The binder covers a largely helical surface of 3-dehydroquinate dehydratase from Verrucomicrobiota, where leucines, valines and alanines form a hydrophobic patch with positively charged arginines around it.

The target's sequence is: MERTAEPRWGGEENGSQGPWIVGTITTARGLSFLKTTASPADLVEVRLDALLEDAVPVREVSACLAERTRPALLTLRIPDEGGRRQWAKEEREGLLEELFPVIDALDLEYRSLSQLQEWWERARLERKWRIASVHWLEGSPGRDRILECCSLLERAEPDWAKIALRLRDPEDLRALARILLDHRSQAWALMGLGPRAALSRIVLSALGSELVYGYLDEPGAAGQPSADELVDALCRVGLLAASDRRMMRAPRP

The starting design, a minibinder of 66 residues, is: MKKKERAKKLAMVYLEIDDEDLLAEVMKISDEVYDKYPDSDNEEAQEDREKAYEKIIKLVEKYKKQ

The predicted pose of the binder on its target:
């Protein structure tokens, strides 16, 4: 069934829900953010590629996830899209099997969906949030490729379709903004990389992008602001109120 | 104008700006008003934010006519 129009900012007028803040962790010390009660993040993104490359044992990650007081998003980023770990054959499959019981959301790159379709479908059946993603770290791939990827992301039927794009000129941000106008039946998480990364998050959030990514421990991507900086900036412009630190929404069917 | 509506309109303005010096000037006007009223929703804060928005629009329009 096609989604109704405009999964907009928090819905109701008095509800004034802003975007959800996704707080990214990439280090061992970052794991403590899974258990804190005072956090800017609505979701904590565990960049497992970064943690494993820093020799954090999977059992330690699993134990922290099991004790989480915040919803957790698992990401096993591939190297071609900014991941820090060269995955061995079937390594991601084994990690997904082990960690699935202790996560609330899953990010898979669109190009990983055929290989990992079992877990994509399992996430849907178990009502975990699903993010289908693509990352262009060096600049725009061109209009036709962006449109093709938007269609491919939408066909995966995720809860959010994510695009991170290195911004090299003003038209790159406009291209992301146009997605929000043209593909209104899909919920999006759109963001820029590079010097205008912070501005892009504010601009795109104001226009309907639903997830805003910032780091909790250390920057994970070029120009990524901290989650605290994002909350401050969004509050200043009126996209969040201080009282809008709220419980997470249920996943969409 | 509600805060969310003003933020959306300001975002549309940012998208129109190609010139880095103009963008910096627009951002300065916006930041100064929000720094003055970081947590205030009172009527004075809303009036000054609306005035800042109008000032930004005039500035962008003036630049486009050059």
């Amino acid at each position: 069934m096609e989604r109704t129009a405009e999964p907009r900012w928090g819905g109701e007028e008095n509800g004034s829900q802003g975007p959800w803040i996704v707080g990214t962790i990439t280090t061992a010390r970052g794991l403590s953010f899974l258990k804190t009660t005072a956090s800017p993040a609505d979701l904590v993104e565990v960049r497992l590629d970064a943690l494993l490359e820093d020799a954090v044992p999977v059992r330690e990650v699993s134990a922290c996830l099991a004790e989480r007081t915040r919803p957790a998003l698992l990401t096993l980023r591939i190297p071609d899209e900014g991941g820090r770990r060269q995955w061995a054959k079937e390594e991601r499959e084994g990690l997904l099997e082990e960690l699935f019981p202790v996560i609330d959301a899953l990010d898979l790159e669109y190009r990983s969906l055929s290989q990992l379709q079992e877990w994509w479908e399992r996430a849907r059946l178990e009502r975990k949030w699903r993010i289908a993603s693509v990352h262009w770290l060096e600049g725009s791939p061109g209009r036709d490729r962006i449109l093709e990827c938007c269609s491919l992301l939408e066909r995966a039927e995720p809860d959010w379709a994510k695009i991170a794009l290195r911004l090299r000129d003003p038209e790159d941000l406009r291209a992301l903004a146009r997605i929000l106008l043209d593909h209104r039946s899909q919920a999006w998480a759109l963001m820029g990389l590079g010097p205008r990364a912070a501005l892009s998050r504010i601009v795109l959030s104001a226009l309907g992008s639903e997830l805003v990514y910032g780091y909790l421990d250390e920057p994970g991507a070029a120009g990524q602001p901290s989650a605290d900086e994002l909350v401050d900036a969004l509050c200043r412009v009126g996209l969040l109120a201080a009282s809008d630190r709220r419980m997470m929404r249920a996943p969409r069917p | 104008m509600k805060k969310k509506e003003r933020a959306k309109k300001l975002a549309m303005v940012y998208l129109e700006i190609d010139d880095e010096d103009l963008l910096a000037e627009v951002m300065k006007i916006s930041d100064e008003v929000y720094d003055k009223y970081p947590d205030s929703d009172n009527e004075e804060a809303q009036e000054d934010r609306e005035k800042a928005y109008e000032k930004i629009i005039k500035l962008v329009e003036k630049y486009k006519k050059q």

Every structure and binding effect described here is a computed prediction, not a measurement.

At the start, the binder's first helix lays Ala11, Tyr14 and Leu15 against the target's Val203 and its hydrophobic neighbours. The binder's acidic Asp18, Glu20 and Asp35 pair with the target's Arg174, Arg196 and Arg236, respectively. Each trial makes one mutation in the running best, initially this design.

If we mutate Glu16 to Gln, should we expect the binder to improve? No, expect no meaningful change. This first-helix residue only grazes the target's Arg174 as either an acid or an amide, so its charge seems to contribute little in this pose. The starting design remains the running best.

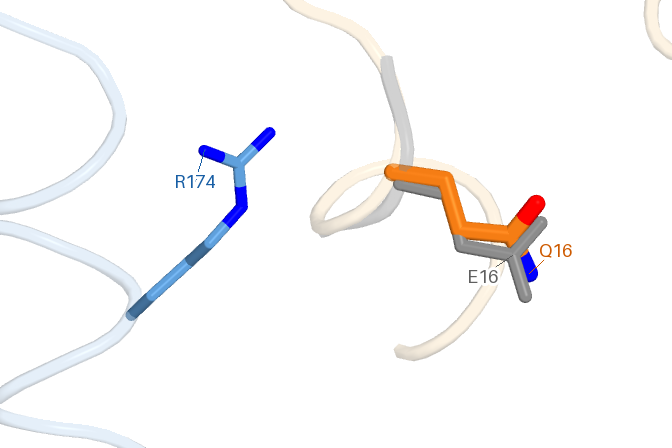
Glu16 to Gln beside the target's Arg174, with the old side chain gray, the new one orange and target residues blue. Dashes in these pictures mark polar contacts in a single prediction; the text follows the consensus of the predictions, so the two can differ.

Does the Arg6 to Tyr variant outperform the running best at binding? Yes, it is predicted to, and the mutation is kept. On the first helix, Arg6 has no steady target contact, whereas tyrosine brushes the target's Val237. Elsewhere, binder Ile17 gains a backbone hydrogen bond to target Arg196, binder Asp31 gains a salt bridge to target Arg236, and binder Tyr34 trades target Val237 for Cys235. The benefit may come from these wider adjustments.

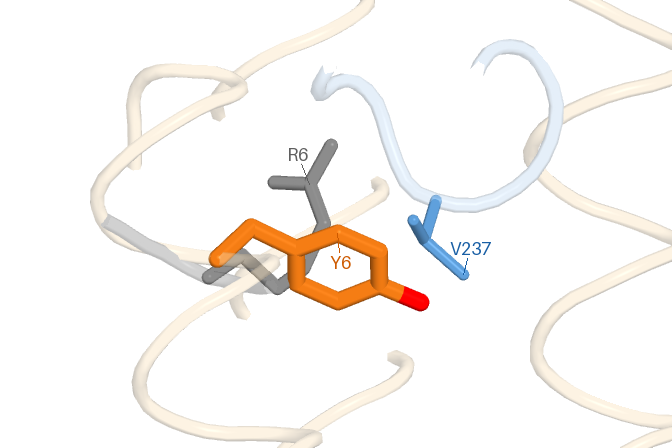
Arg6 to Tyr, with the target's Val237.

Does Met27 to Lys reduce the binder's affinity for the target? No, predicted affinity increases, and Lys27 is carried forward. This second-helix methionine makes no lasting contact, and the lysine sits near the target's Arg236, a meeting of like charges that does not explain the gain. Changes farther away may help: binder Lys3 now reaches target Val237 and the backbone of Arg236, while binder Lys8 meets target Ala206.

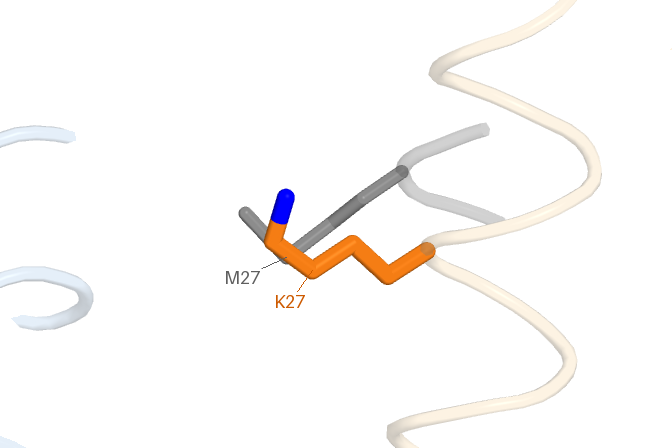
Met27 to Lys, with no target residue near enough to be drawn.

Which better describes the Ser30 to Ile variant: a stronger binder than the running best, or a weaker one? A stronger binder, by prediction, and it becomes the running best. The small serine on the second helix has no stable partner, while isoleucine rests against the target's Arg236, whose long side chain offers nonpolar surface as well as charge. The binder's Tyr6 and Leu10 also settle onto the target's Val237, suggesting a snugger fit for both helices.

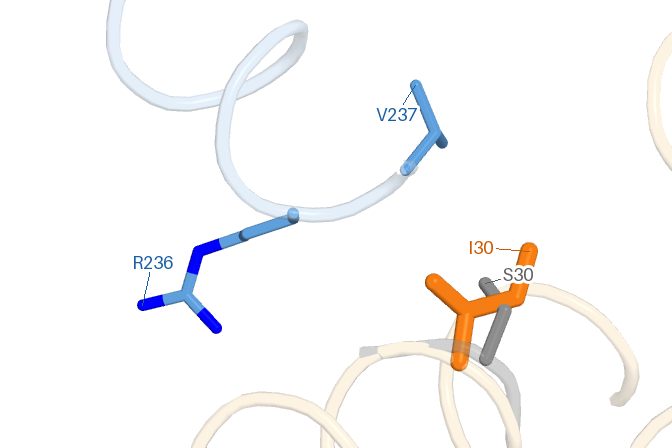
Ser30 to Ile near the target's Arg236 and Val237, with the old binder laid onto the new pose.

Could you tell me whether the Asp31 to Glu variant binds more tightly or more loosely than the running best? Much more loosely, the prediction says, so Asp31 stays. The second-helix aspartate forms a salt bridge with the target's Arg236, which glutamate only skims. The charge is unchanged, so the extra carbon probably misplaces it. The binder's Tyr6 and Leu10 also leave target Val237, and its Leu15 leaves target Val203.

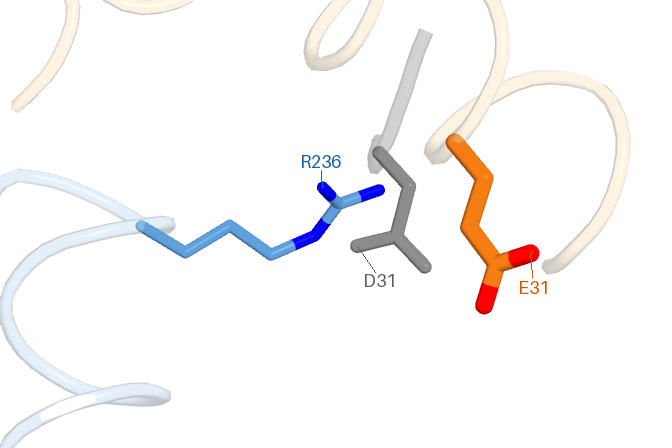
Asp31 to Glu, with the target's Arg236.

If we introduce Glu20 to Ser, should we expect an improvement? No, expect a steep decline, so the glutamate remains. Glu20, early in the second helix, pairs with the target's Arg196, while the short, neutral serine finds no steady partner. Contacts with the target's Val237 and Val203 are lost too, so the missing salt bridge need not be the cause.

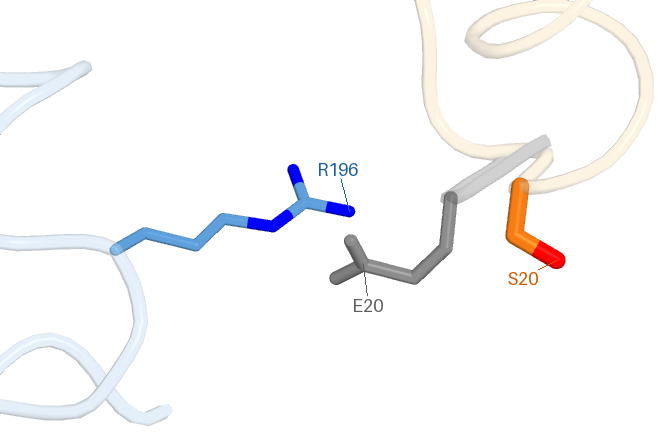
Glu20 to Ser, with the target's Arg196.

Does Glu16 to Gln, made on the present running best, outperform it? No, it is predicted to underperform badly and is dropped. In this design Glu16 forms a salt bridge with the target's Arg174. Neutral glutamine hardly reaches that arginine, and the pose shifts. A mutation that is harmless in the starting design is costly here, plausibly because there is now a charge pair to break.

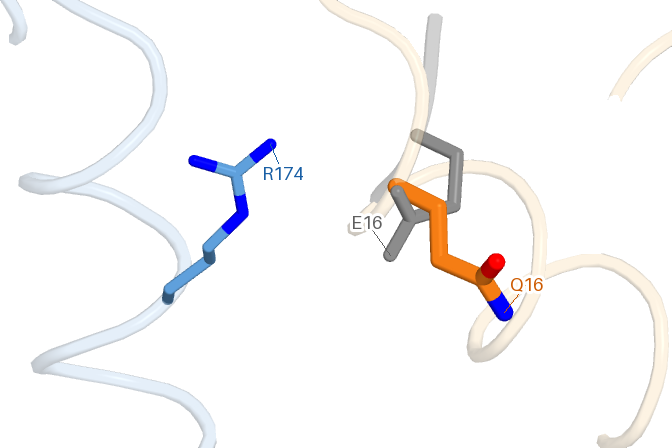
Glu16 to Gln, with the target's Arg174.

Does Tyr6 to Phe reduce the binder's affinity? Yes, predicted affinity falls sharply, and Tyr6 is retained. Tyrosine lies against the target's Val237, but phenylalanine holds no steady contact, and binder Leu10 loses that valine as well. The rings differ only by a hydroxyl group, which seems to matter, although the contacts do not show why.

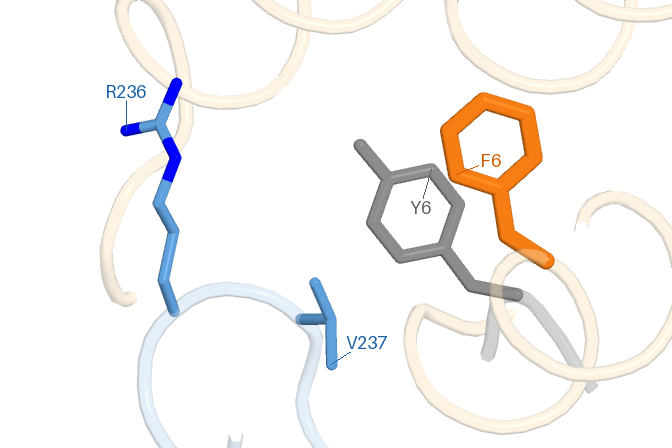
Tyr6 to Phe, with the target's Arg236 and Val237.

Is the Asp31 to Tyr variant a stronger binder than the running best, or a weaker one? A far weaker one, as modelled, and it is set aside. The ring leans on the target's Arg236 but cannot replace the salt bridge. Together with the glutamate result, this suggests that the position needs both a negative charge and a short reach.

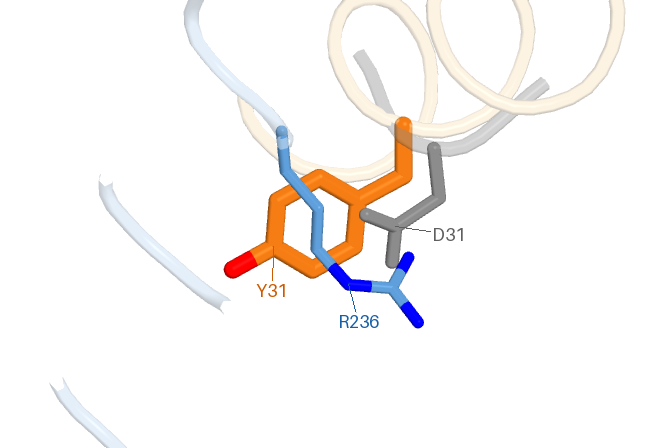
Asp31 to Tyr, with the target's Arg236.

Would you say the Tyr34 to Leu variant binds more tightly or more loosely than the running best? Far more loosely, by prediction, so Tyr34 stays. On the second helix, the tyrosine covers the target's Cys235 and Arg236. Leucine touches Arg236 and Val237 instead, while the binder's Tyr6 and Leu10 lose that valine. Hydrophobic character alone apparently cannot stand in for the long, flat side chain.

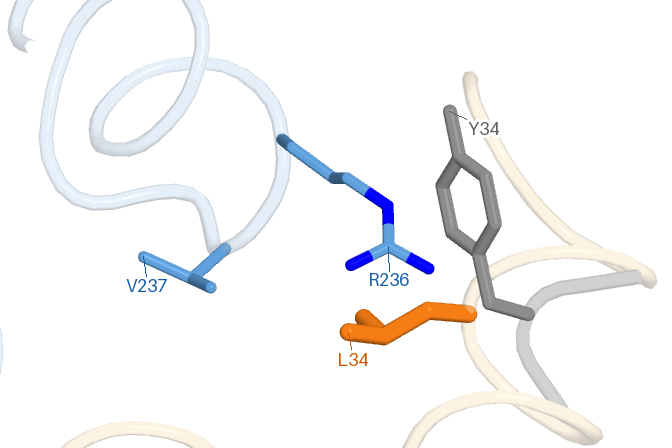
Tyr34 to Leu near the target's Arg236 and Val237, with the old binder laid onto the new pose.

If we change Lys4 to Arg, should we expect the binder to improve? No, expect a large decline, and the mutation is not kept. Lys4, on the first helix, just brushes the target's Trp9, whereas arginine lies against the target's Leu239. That new contact comes with poorer packing on target Val237 and Val203, so it may reflect a less favorable seating of the helix.

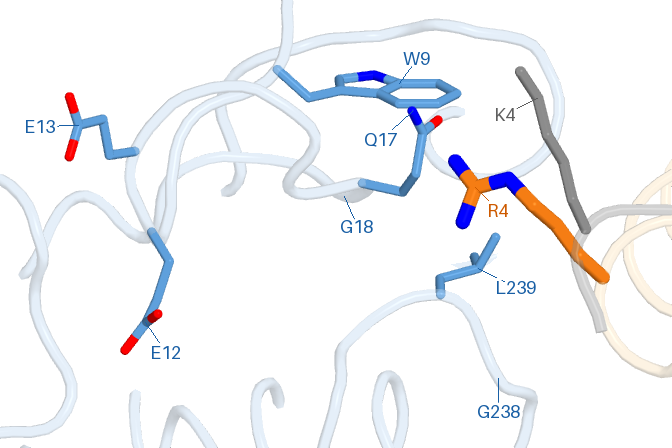
Lys4 to Arg, with target residues including Trp9, Gly238 and Leu239.

Does the Glu20 to Arg variant outperform the running best? No, they are predicted to perform alike, and Glu20 stays. Arginine gives up the salt bridge to the target's Arg196 and finds no steady replacement, while binder Tyr6 and Leu23 lose their packing on the target. Since even charge reversal is tolerated, this bridge appears dispensable, and its loss alone cannot explain the serine result.

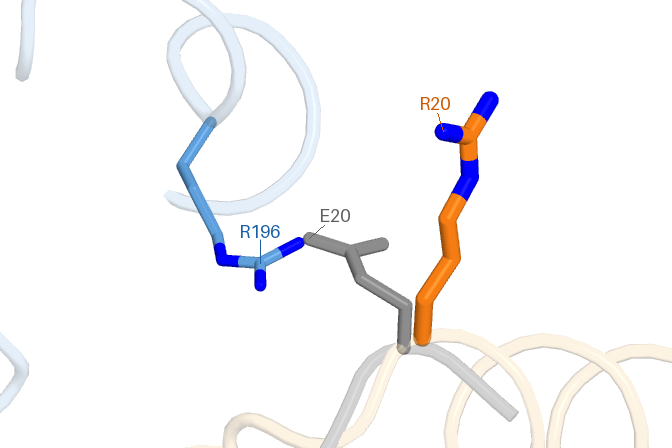
Glu20 to Arg, with the target's Arg196.

Does Ile30 to Leu lower the binder's affinity? Yes, computed affinity drops a long way, so isoleucine remains. Ile30 rests on the target's Arg236, whereas leucine only grazes the target's Val237, and binder Asp39 loses its hydrogen bond to the backbone of target Ser243. The side chains are the same size but branch differently, which points to shape as the requirement.

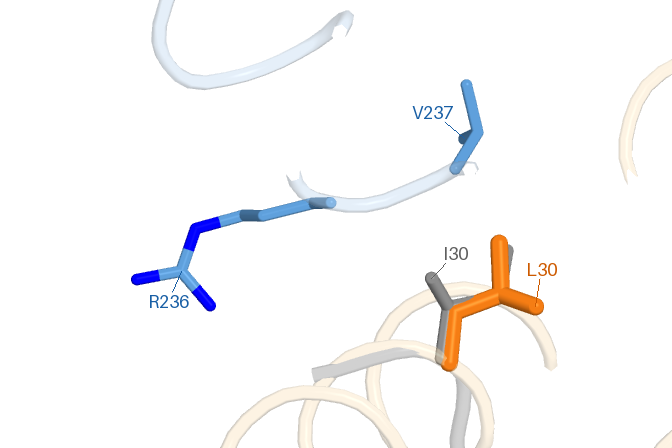
Ile30 to Leu, with the target's Arg236 and Val237.

Which better describes the Glu20 to Asp variant: stronger than the running best, or weaker? Neither; it is predicted to bind equivalently, and the running best is unchanged. The shorter acid keeps the salt bridge with the target's Arg196. Acid length seems to matter less here than at binder position 31.

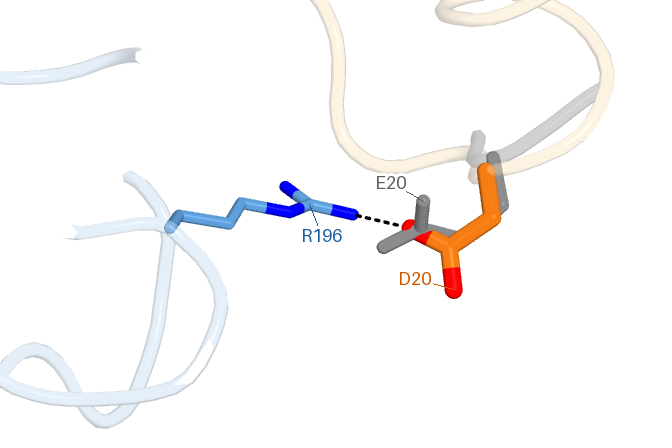
Glu20 to Asp, with the target's Arg196.

Can you tell me whether the Lys4 to Val variant holds the target more tightly or more loosely? Much more loosely, according to the prediction, so it is discarded. Valine exchanges a faint contact with the target's Trp9 for faint ones with its Gly238 and Leu239. That explains little, but packing on target Val237 and Val203 again suffers, and valine is generally less comfortable in a helix than lysine.

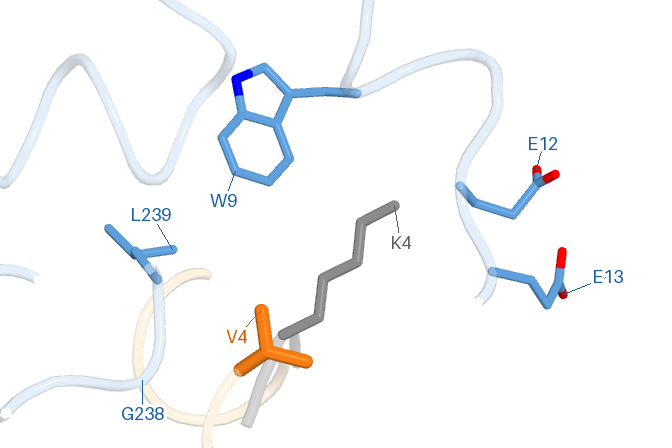
Lys4 to Val, with target residues including Trp9, Gly238 and Leu239.

If we mutate Leu15 to Asp, should we expect better binding? No, expect a severe decline, so Leu15 stays. This first-helix leucine nestles among the target's Leu173, Arg174, Ala177 and Val203, and makes a backbone hydrogen bond to that arginine. The variant cannot be placed reliably on the target, so its contacts are unknown. Putting a charge into a mostly hydrophobic site is the likely cost.

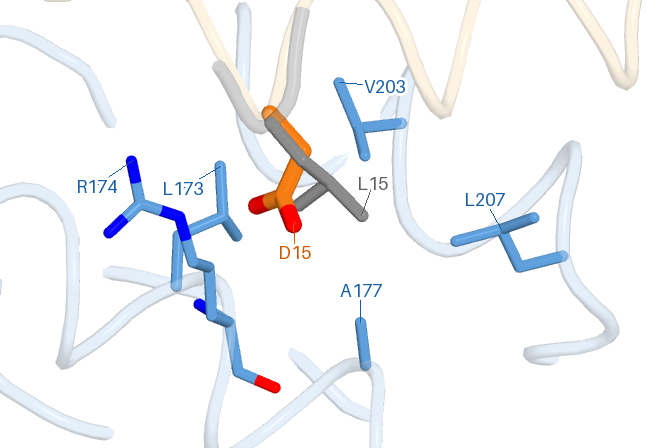
Leu15 to Asp, laid onto the earlier design's pose, with the target's Leu173, Arg174, Ala177, Val203 and Leu207.

Does the Tyr34 to Ile variant outperform the running best? No, it is predicted to fall far short and is not adopted. Isoleucine keeps contact with the target's Arg236 but loses its Cys235, and the pose shifts. As with leucine, a smaller aliphatic side chain seems unable to span the surface that tyrosine covers.

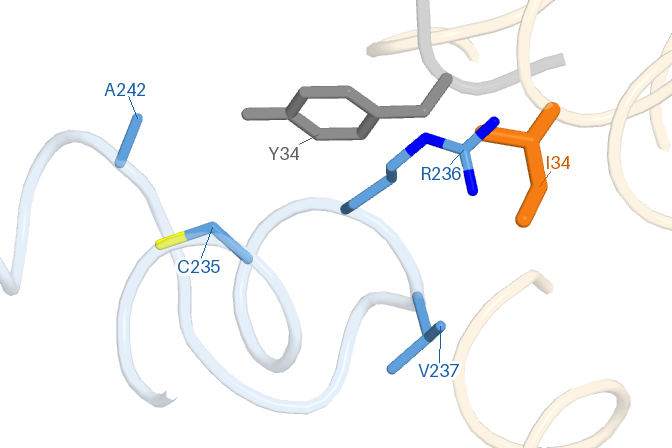
Tyr34 to Ile, with the target's Cys235, Arg236, Val237 and Ala242.

Does Lys4 to Glu reduce the binder's affinity? Yes, predicted affinity decreases greatly, and lysine is retained. Glutamate skims the target's Gly238 and Leu239 in place of Trp9, and packing on target Val237 and Val203 diminishes once more. Charge alone cannot explain this position, since arginine also fares poorly. Every replacement approaches target Leu239, which may go with an unfavorable seating of the first helix.

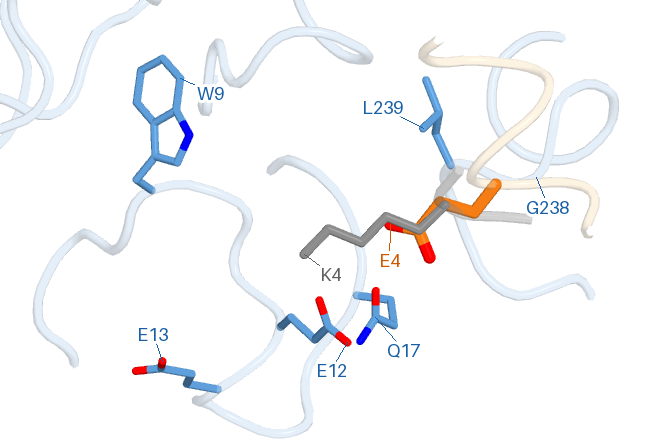
Lys4 to Glu, with target residues including Trp9, Gly238 and Leu239.

The best design overall carries Arg6 to Tyr, Met27 to Lys and Ser30 to Ile. It is predicted to bind far better than the start, and its interface is modelled with confidence.

Its sequence is: MKKKEYAKKLAMVYLEIDDEDLLAEVKKIIDEVYDKYPDSDNEEAQEDREKAYEKIIKLVEKYKKQ

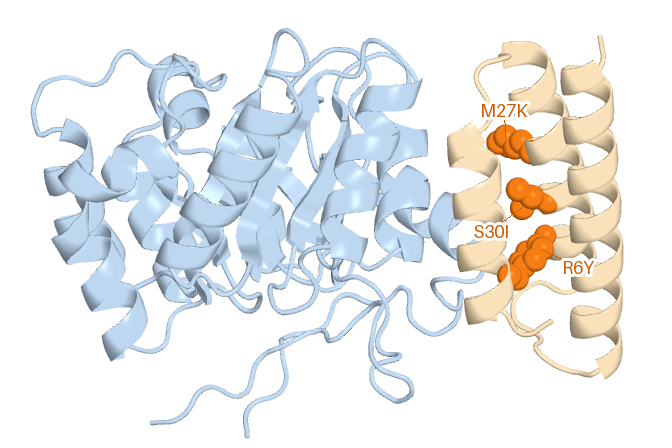
The whole final complex, with the target pale blue, the binder pale orange and the side chains that differ from the start as orange spheres.

What, then, does this target want from a binder? The predictions favor a hydrophobic face on the first helix, with Ala11, Tyr14 and Leu15 around the target's Val203, and Tyr6 and Leu10 on the target's Val237. On the second helix, they favor closely fitted side chains around the target's Arg236: isoleucine at 30, a short acid at 31 and tyrosine at 34, with Asp35 also pairing with that arginine. They also favor an acid at binder position 16 once it can reach the target's Arg174, and lysines at binder positions 4 and 27, for reasons the contacts leave unclear. Binder position 20 is more permissive, accepting glutamate, aspartate or arginine, though not serine.

The predictions argue against an acid in place of the binder's Leu15, against leucine or isoleucine in place of its Tyr34, and against assuming that similar residues are interchangeable at its positions 4, 6, 30 and 31. Many of the poorest variants lose packing on the target's Val203 and Val237 together, even when the mutation lies elsewhere, so a new local contact is best judged by whether that packing survives.